A tryptophan sits on a strand of our target, an imm11 family protein from an unclassified Snodgrassella, offering its broad ring to a binder. The site around it mixes hydrophobic side chains, charged groups and exposed backbone.

Here is the target: SFDFYRCCGFIVISPRLATLLSSYKDFLKDVQLLDANVVINGQNHSGFKALNILRMLSCIDVDKSDSEPLLANLPDSPLWFTKIVFKQNIVEDFCMARCQESEEHIVMSDKLRQFFIENNIKGIDL

And here is our starting minibinder, 66 residues long: RVRVDPNTGKIYLIQAYYPKSKAKAKGGKLEVEIDEEEIVEFDLDQFIEYLQELKQSQRLIQELLQ

The two are predicted to dock like this:
């Protein structure tokens, strides 16, 4: 089983990850942990949480990235990305955020990534 | 999956396990059913569906917070 699942437009996290993140005060400013009844492969699991991301971050350099509008005849439609290049001058202090340029994409800080590595979090490509 | 050009070490795209799932609000709680063996293959049709699911997720959360 994993610690981190992308699900239905939000994230589901294991009890272990929820406990670890609850002690990380700067993280809790970026996200909301919600109680959830989680069934995985027909089995009830206690202590899982849904994770709602509160922060939006303008972080994708669209001009250097490869994207197309979802609907070619509607240039303001959401962008579909095949390559992402991040902006070089991101100064905002964050832990986790959705990309303002594409809400499907979620980003993390180096500090949070190192925290995930140190705690052997499963379910994210680190 | 989307490619990410070499990073400056400041920001990382979260690329995470994405199984098929269903969610609803019931009895003041979020209920999520996950099928770990069925992975979402993310193409343009699935992207459209995901954007609709994202909006649905926000409505579910508002419902839970009363």
């Amino acid at each position: 089983s994993f610690d981190f699942y992308r699900c239905c437009g939000f994230i589901v996290i294991s009890p272990r990850l929820a406990t670890l993140l609850s002690s990380y005060k700067d993280f809790l400013k970026d996200v909301q942990l919600l109680d959830a009844n989680v069934v995985i492969n027909g089995q009830n699991h206690s202590g899982f949480k849904a994770l709602n991301i509160l922060r939006m971050l303008s972080c994708i350099d669209v001009d250097k990235s490869d994207s197309e509008p979802l609907l070619a005849n509607l240039p303001d439609s959401p962008l579909w990305f095949t390559k992402i290049v991040f902006k070089q001058n991101i100064v905002e202090d964050f832990c986790m955020a959705r990309c303002q340029e594409s809400e499907e994409h979620i980003v993390m800080s180096d500090k949070l990534r190192q925290f995930f590595i140190e705690n052997n979090i499963k379910g994210i490509d680190l | 999956r989307v490619r990410v050009d070499p990073n400056t070490g400041k920001i990382y795209l979260i690329q995470a396990y994405y199984p098929k799932s269903k969610a609803k609000a019931k009895g003041g709680k979020l209920e999520v059913e996950i099928d770990e063996e069925e992975i979402v293959e993310f193409d343009l049709d699935q992207f459209i569906e995901y954007l609709q699911e994202l909006k649905q997720s926000q409505r579910l959360i508002q419902e839970l917070l009363q």

Every structure and every change in binding we discuss is computed, with none measured. Each candidate is made from the best design so far, and mutations always refer to the binder.

## Candidate 1: V2L/S21K/I34Y

We begin at three separate places. Binder Val2 rests against target Phe81 through Ile84 and His105, Ser21 hydrogen-bonds to the backbone of target Cys8, and Ile34 sits among target Tyr5, Cys7, Val12 and Ile40.

Predicted affinity falls sharply. The binder can no longer be placed reliably, so we have no new contacts to inspect. Larger side chains may crowd the interface, but we cannot single one out.

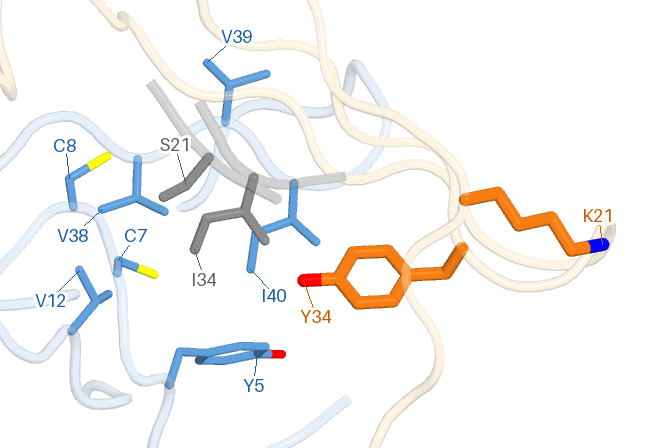
I34Y and S21K, overlaid on the earlier pose near target Tyr5, Cys7, Cys8 and Ile40, with old side chains gray, new ones orange and target residues blue. These views use one predicted model apiece and draw its polar contacts as dashes; some don't hold up in repeat predictions, and the text doesn't count them.

## Candidate 2: Y12F/E31D/F47Y

Binder Tyr12 hydrogen-bonds to target Asp110, Glu31 grazes target Asn37, and Phe47, on the helix, leans on target Leu70, Leu79, Trp80 and Glu104.

This is a poorer predicted binder. Phe12 keeps the packing but loses the bond to Asp110, while Asp31 and Tyr47 gain bonds to target Asn37 and Glu104. The missing hydroxyl could be responsible, as could the contacts lost by binder Phe42.

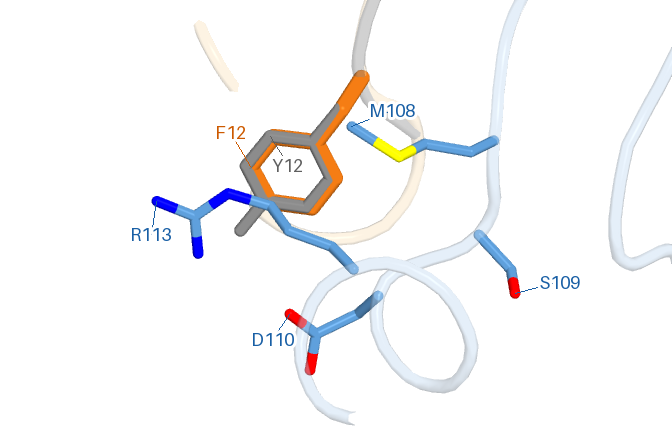
Y12F beside target Met108, Asp110 and Arg113.

## Candidate 3: P19I

Now take a single loop residue, binder Pro19, which lies against target Tyr5.

Isoleucine is predicted to impair binding severely. It still touches Tyr5 and gains a backbone hydrogen bond with target Arg6, while binder Tyr17 loses its own bond to Arg6 and its packing against target Phe2 and Tyr5. The loop seems to rearrange, though that alone does not explain so large a penalty.

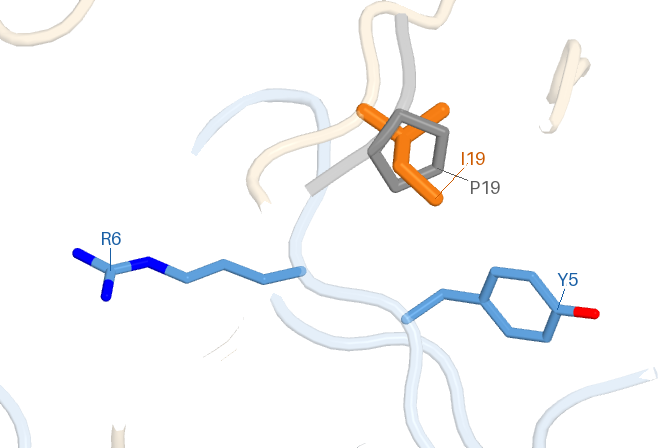
P19I next to target Tyr5 and Arg6.

## Candidate 4: G9E

Binder Gly9 sits in a loop, only just within reach of target Asp110.

With glutamate here, predicted affinity falls. Contact with Asp110 stays marginal, and binder Phe42 and Phe47 lose some packing elsewhere. Perhaps the loop needs glycine's flexibility, or the acids repel; the contacts do not settle it.

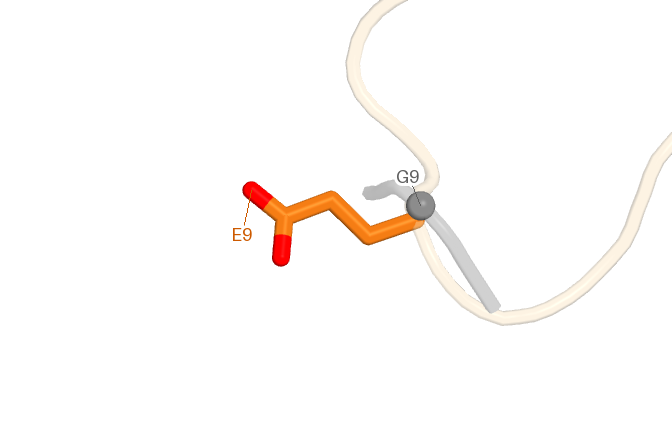
G9E, with no target residue near enough to show.

## Candidate 5: Y12W/Y18I/D43T

Binder Tyr12 lies along target Met108, Asp110 and Arg113. In the binder's loops, Tyr18 meets target Arg6 and Asp43 skims target Trp80.

The result is a much poorer predicted binder. Yet all three replacements keep their partners, and Trp12 even retains the hydrogen bond to Asp110. Packing lost elsewhere, including binder Tyr17 against target Gly123, may contribute, but this candidate alone cannot identify the cause.

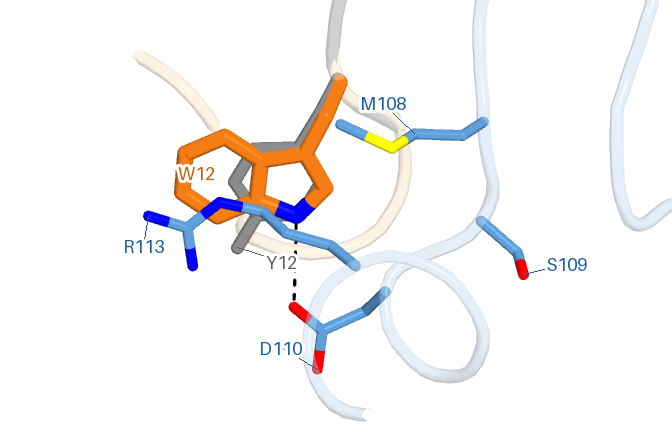
Y12W alongside target Met108, Asp110 and Arg113.

## Candidate 6: I14W

Binder Ile14 occupies a hydrophobic pocket formed by target Phe4, Met96, Ile106, Val107 and Met108.

Predicted affinity falls steeply. Tryptophan reaches target Arg6, Ile11 and Ile124 but gives up Val107 and Met108, and binder Ala16 comes off target Phe4. The ring is probably too bulky to settle where isoleucine does. Reaching more residues need not mean fitting better.

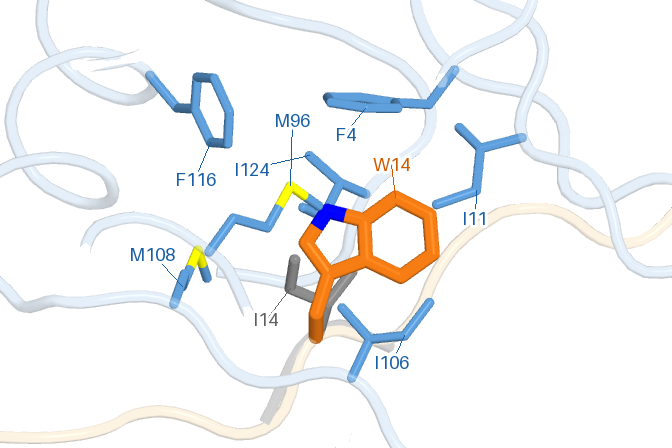
I14W among target Phe4, Met96, Ile106 and Met108.

## Candidate 7: F47L

Back on the helix, binder Phe47 covers target Leu70, Leu79, Trp80 and Glu104.

Leucine leaves predicted affinity about the same. It keeps all those partners except Leu79, suggesting that this patch does not require an aromatic ring. We stay with the starting design.

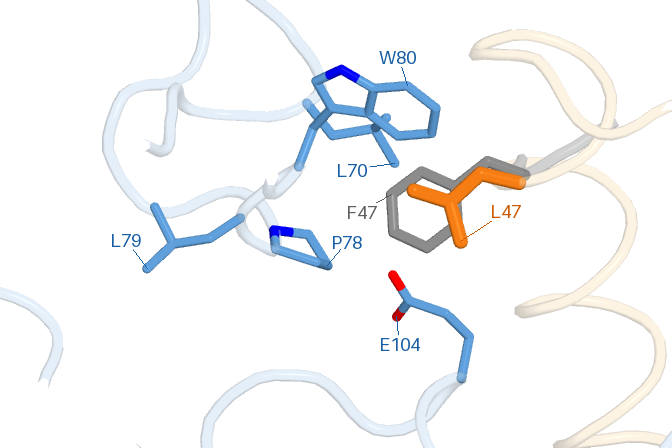
F47L near target Leu70, Leu79, Trp80 and Glu104.

## Candidate 8: V2F/R3Q/P19L

Binder Val2 nestles against target Phe81 through Ile84 and His105, while Arg3 pairs its backbone with target Thr82 and Ile84. Binder Pro19, you recall, touches target Tyr5.

Together these mutations are predicted to impair binding. Binder Phe2 retains only His105, Gln3 loses the backbone pairing, and Leu19 takes over the bond to target Arg6 from binder Tyr17. Loosening of the binder's N-terminus is a plausible cause, though position 19 may share the blame.

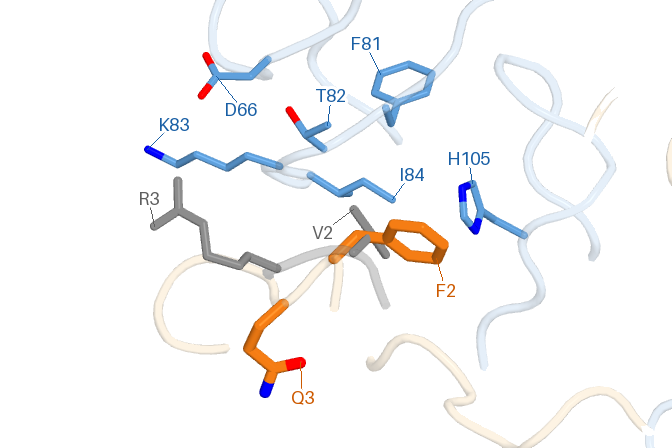
V2F and R3Q by target Thr82, Lys83, Ile84 and His105.

## Candidate 9: V32I

Binder Val32, on the third strand, pairs its backbone with target Asn37 and Val39 and points its side chain at target Phe10 and Val12.

Predicted affinity rises. Isoleucine has the same partners, so its extra carbon presumably fills the hydrophobic space more snugly while its branched shape still suits a strand. We carry V32I forward in the best design so far.

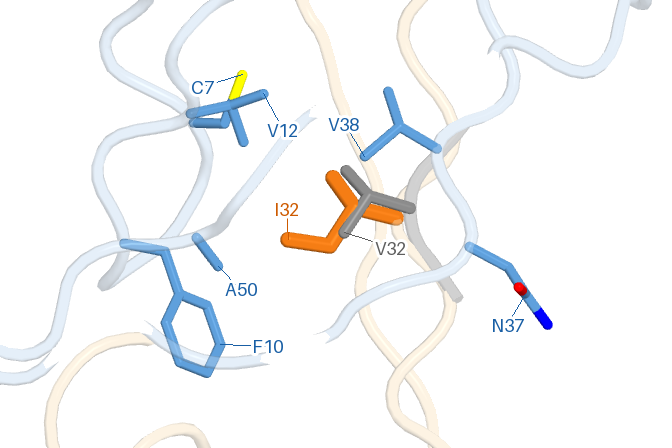
V32I facing target Phe10, Val12 and Asn37.

## Candidate 10: S21A

Binder Ser21 touches target Cys7 and hydrogen-bonds to the backbone of target Cys8. Alanine removes just the hydroxyl.

We get a far poorer predicted binder. Ala21 makes no lasting contact, the binder shifts, and packing is lost against target Phe10, Phe86 and Glu104. That small polar group appears to position much of the interface, and a new salt bridge from binder Arg1 to target Asp125 does not compensate.

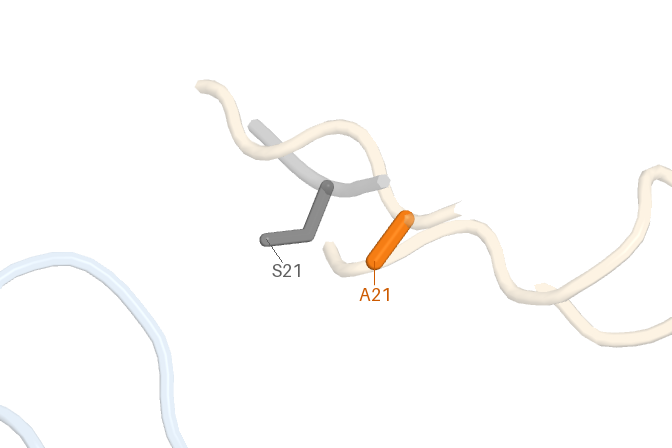
S21A, with the earlier binder overlaid on the new pose and no target residue close enough to show.

## Candidate 11: Y12F/I32V/F47Y

Binder Tyr12 bonds to target Asp110, Ile32 meets target Phe10 and Val12, and Phe47 covers the patch around target Trp80.

Predicted affinity falls a long way. Phe12 again loses its side-chain bond, Tyr47 again bonds to target Glu104, and Val32 keeps the same partners. Undoing V32I probably adds to a cost from the aromatic pair, whose members we cannot separate.

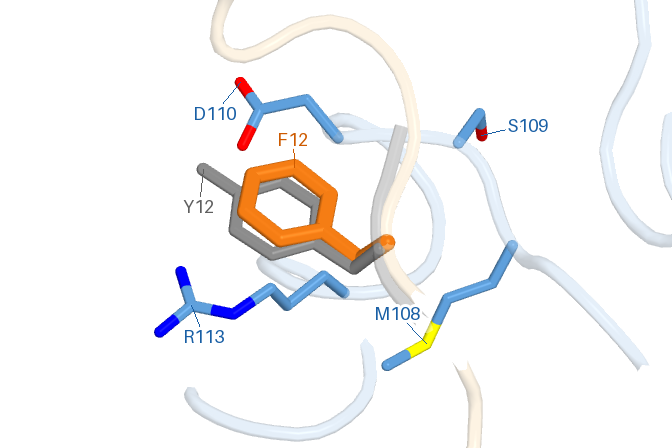
Y12F with target Met108, Ser109, Asp110 and Arg113.

## Candidate 12: Q15R/L44K/F47L

Binder Gln15 makes a backbone hydrogen bond with target Asp125. On the binder's helix, Leu44 and Phe47 both rest on target Leu70 and Trp80.

This combination is predicted to improve binding. Lys44 keeps that packing and adds a salt bridge to target Glu68, Arg15 preserves the backbone bond, and Leu47 stays on the patch. Lysine's long carbon chain and charged tip seem well suited to a hydrophobic surface with an acidic rim, although its contribution is not isolated. All three mutations join V32I in the best design so far.

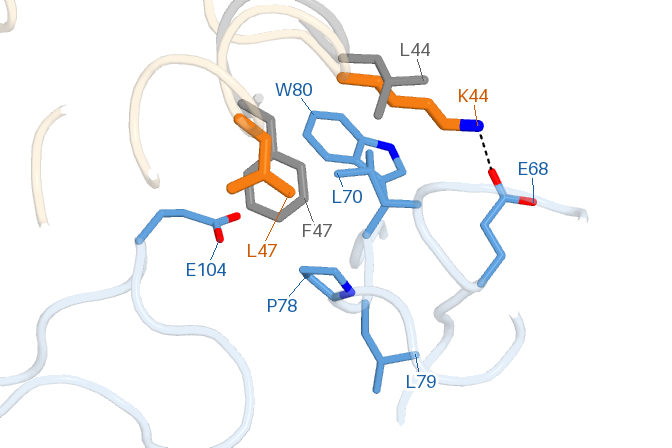
F47L and L44K near target Glu68, Leu70 and Trp80.

## Candidate 13: P19Y

We return to binder Pro19 and its contact with target Tyr5.

Predicted affinity is essentially unchanged. Tyr19 touches Tyr5 and bonds to the backbone of target Arg6, and binder Tyr17 loses the same contacts as with P19I, so those losses cannot alone decide the outcome. New contacts from binder Tyr18 to target Cys7 and Cys8 may compensate here. Proline stays.

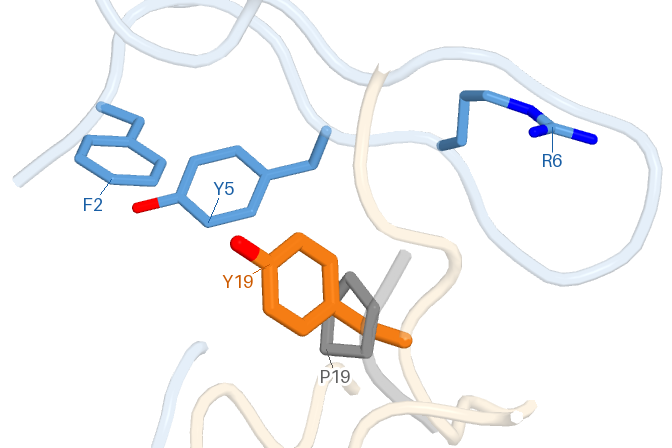
P19Y beside target Phe2, Tyr5 and Arg6.

## Candidate 14: Y12W/L47Q/S57A

Binder Tyr12 bonds to target Asp110, Leu47 touches target Leu70, Trp80 and Glu104, and Ser57 bonds to the backbone of target Gly9.

This is a comparable predicted binder, and we do not carry it forward. Trp12 preserves tyrosine's contacts, Gln47 keeps the packing and bonds to the backbone of target Leu79, and Ala57 loses its bond but still touches target Gly9 and Phe10. Either each change is tolerated or their effects cancel.

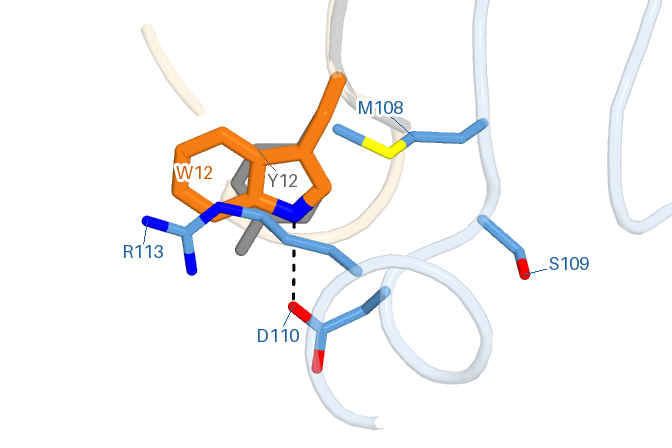
Y12W against target Met108, Asp110 and Arg113.

## Candidate 15: L30A/E33N/E36K

Binder Leu30 lies on target Phe10 and Ala36, Glu33 brushes target Val39, and Glu36 hydrogen-bonds to target Tyr5.

These mutations are predicted to impair binding. The backbone bonds survive and Asn33 settles against Val39, but Ala30 loses leucine's packing and Lys36 lets go of Tyr5. Either loss could account for the result.

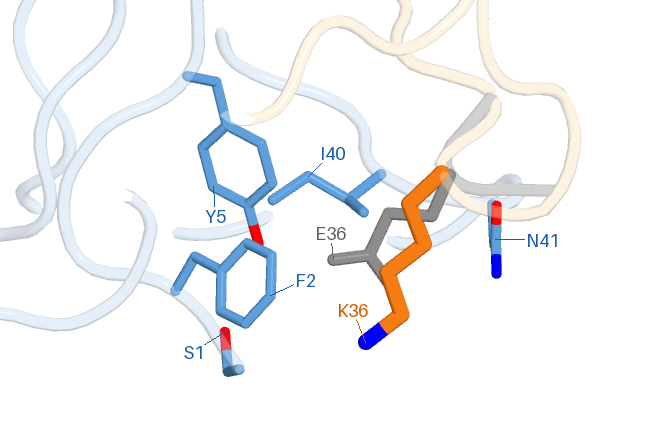
E36K near target Tyr5, Ile40 and Asn41.

## Candidate 16: I11M/I14W/F42Y

Binder Ile11 sits among target Cys59, Phe86, Ile90, Phe94 and Val107. Binder Ile14 fills the pocket by target Met96, and Phe42 touches target Trp80 and Glu104.

Here predicted affinity falls. Met11 keeps its partners and Tyr42 adds a bond to Glu104, but Trp14 again loses target Val107 and Met108. Given its behavior alone, I14W is the likeliest cause.

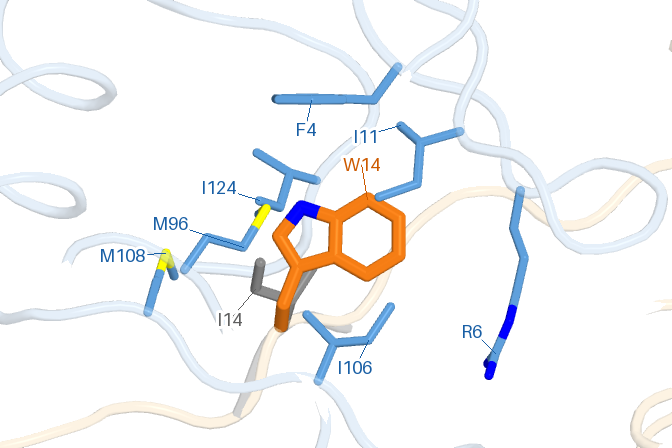
I14W surrounded by target Phe4, Arg6, Met96 and Ile106.

## Candidate 17: Y12W

Now we see Y12W by itself. Binder Tyr12 contacts target Met108 and Arg113 and hydrogen-bonds to target Asp110.

Predicted affinity holds about level, and tyrosine stays. Tryptophan reproduces those contacts, presumably because it too combines a flat ring with a hydrogen-bond donor. This points suspicion in candidate 5 toward Y18I or D43T, although the background differs.

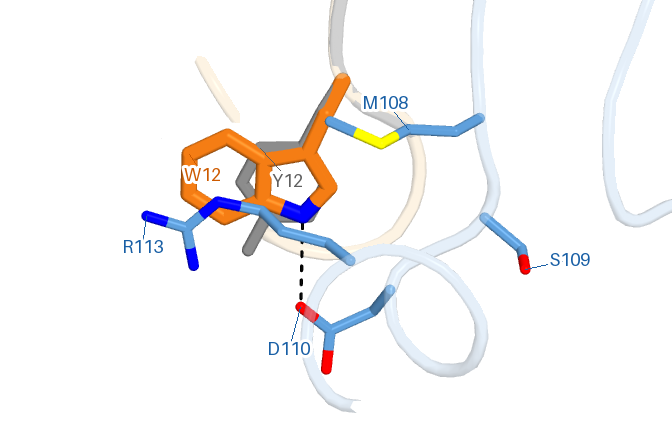
Y12W next to target Met108, Ser109, Asp110 and Arg113.

## Candidate 18: A16H/K29Q/I32W

Binder Ala16 touches target Phe4, Lys29 lies along target Asp35 through Asn37, and Ile32 fits against target Phe10 and Val12.

The trio is predicted to impair binding greatly. His16 bonds to target Arg6 and Trp32 reaches target Cys7, Ala36 and Ala50, while Gln29 hardly makes contact. Meanwhile, binder Tyr17 and Ser21 lose their bonds to target Arg6 and Cys8. Added bulk may be pushing those neighbors out of place.

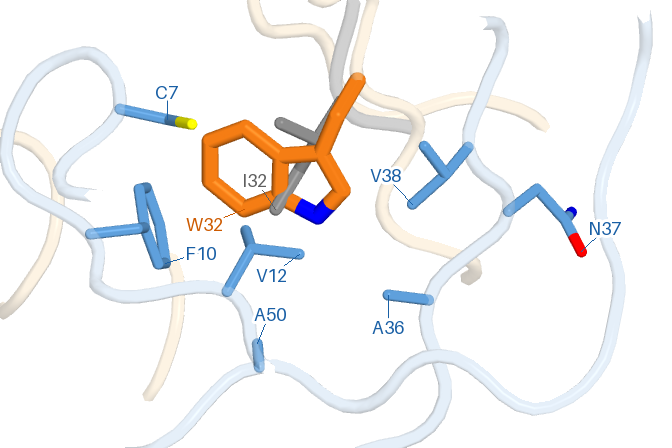
I32W among target Cys7, Phe10, Val12 and Ala50.

## What this target wants

The best design overall is candidate 12, carrying Q15R/V32I/L44K/F47L. It is a far better predicted binder than the start, with a confidently modelled interface.

Here is its sequence: RVRVDPNTGKIYLIRAYYPKSKAKAKGGKLEIEIDEEEIVEFDKDQLIEYLQELKQSQRLIQELLQ

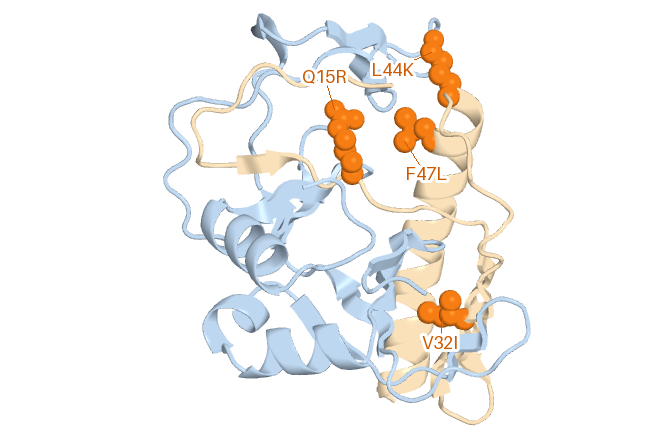
The whole final complex, with the target pale blue, the binder pale orange and side chains that differ from the start as orange spheres.

The predictions favor a binder that pairs its backbone with the target's, around binder positions 3 to 5, 12 to 17 and 30 to 34, and fills the neighboring pockets with medium-sized hydrophobic side chains. Isoleucine serves at 11, 14, 32 and 34, and leucine at 30, with the most direct evidence at 14 and 32.

They also favor serine at binder position 21, facing the backbone of target Cys8, and apparently a ring at 12 that can donate a hydrogen bond to target Asp110. By target Trp80, leucine does as well as phenylalanine at binder position 47, and lysine at 44 probably helps by reaching target Glu68.

And what should the binder avoid? The predictions argue against tryptophan at 14, isoleucine at 19, glutamate at 9 and losing the hydroxyl at 21. Less certainly, they warn against large rings at 2, 32 and 34, where extra bulk may cost the hydrogen bonds that hold the two chains in register.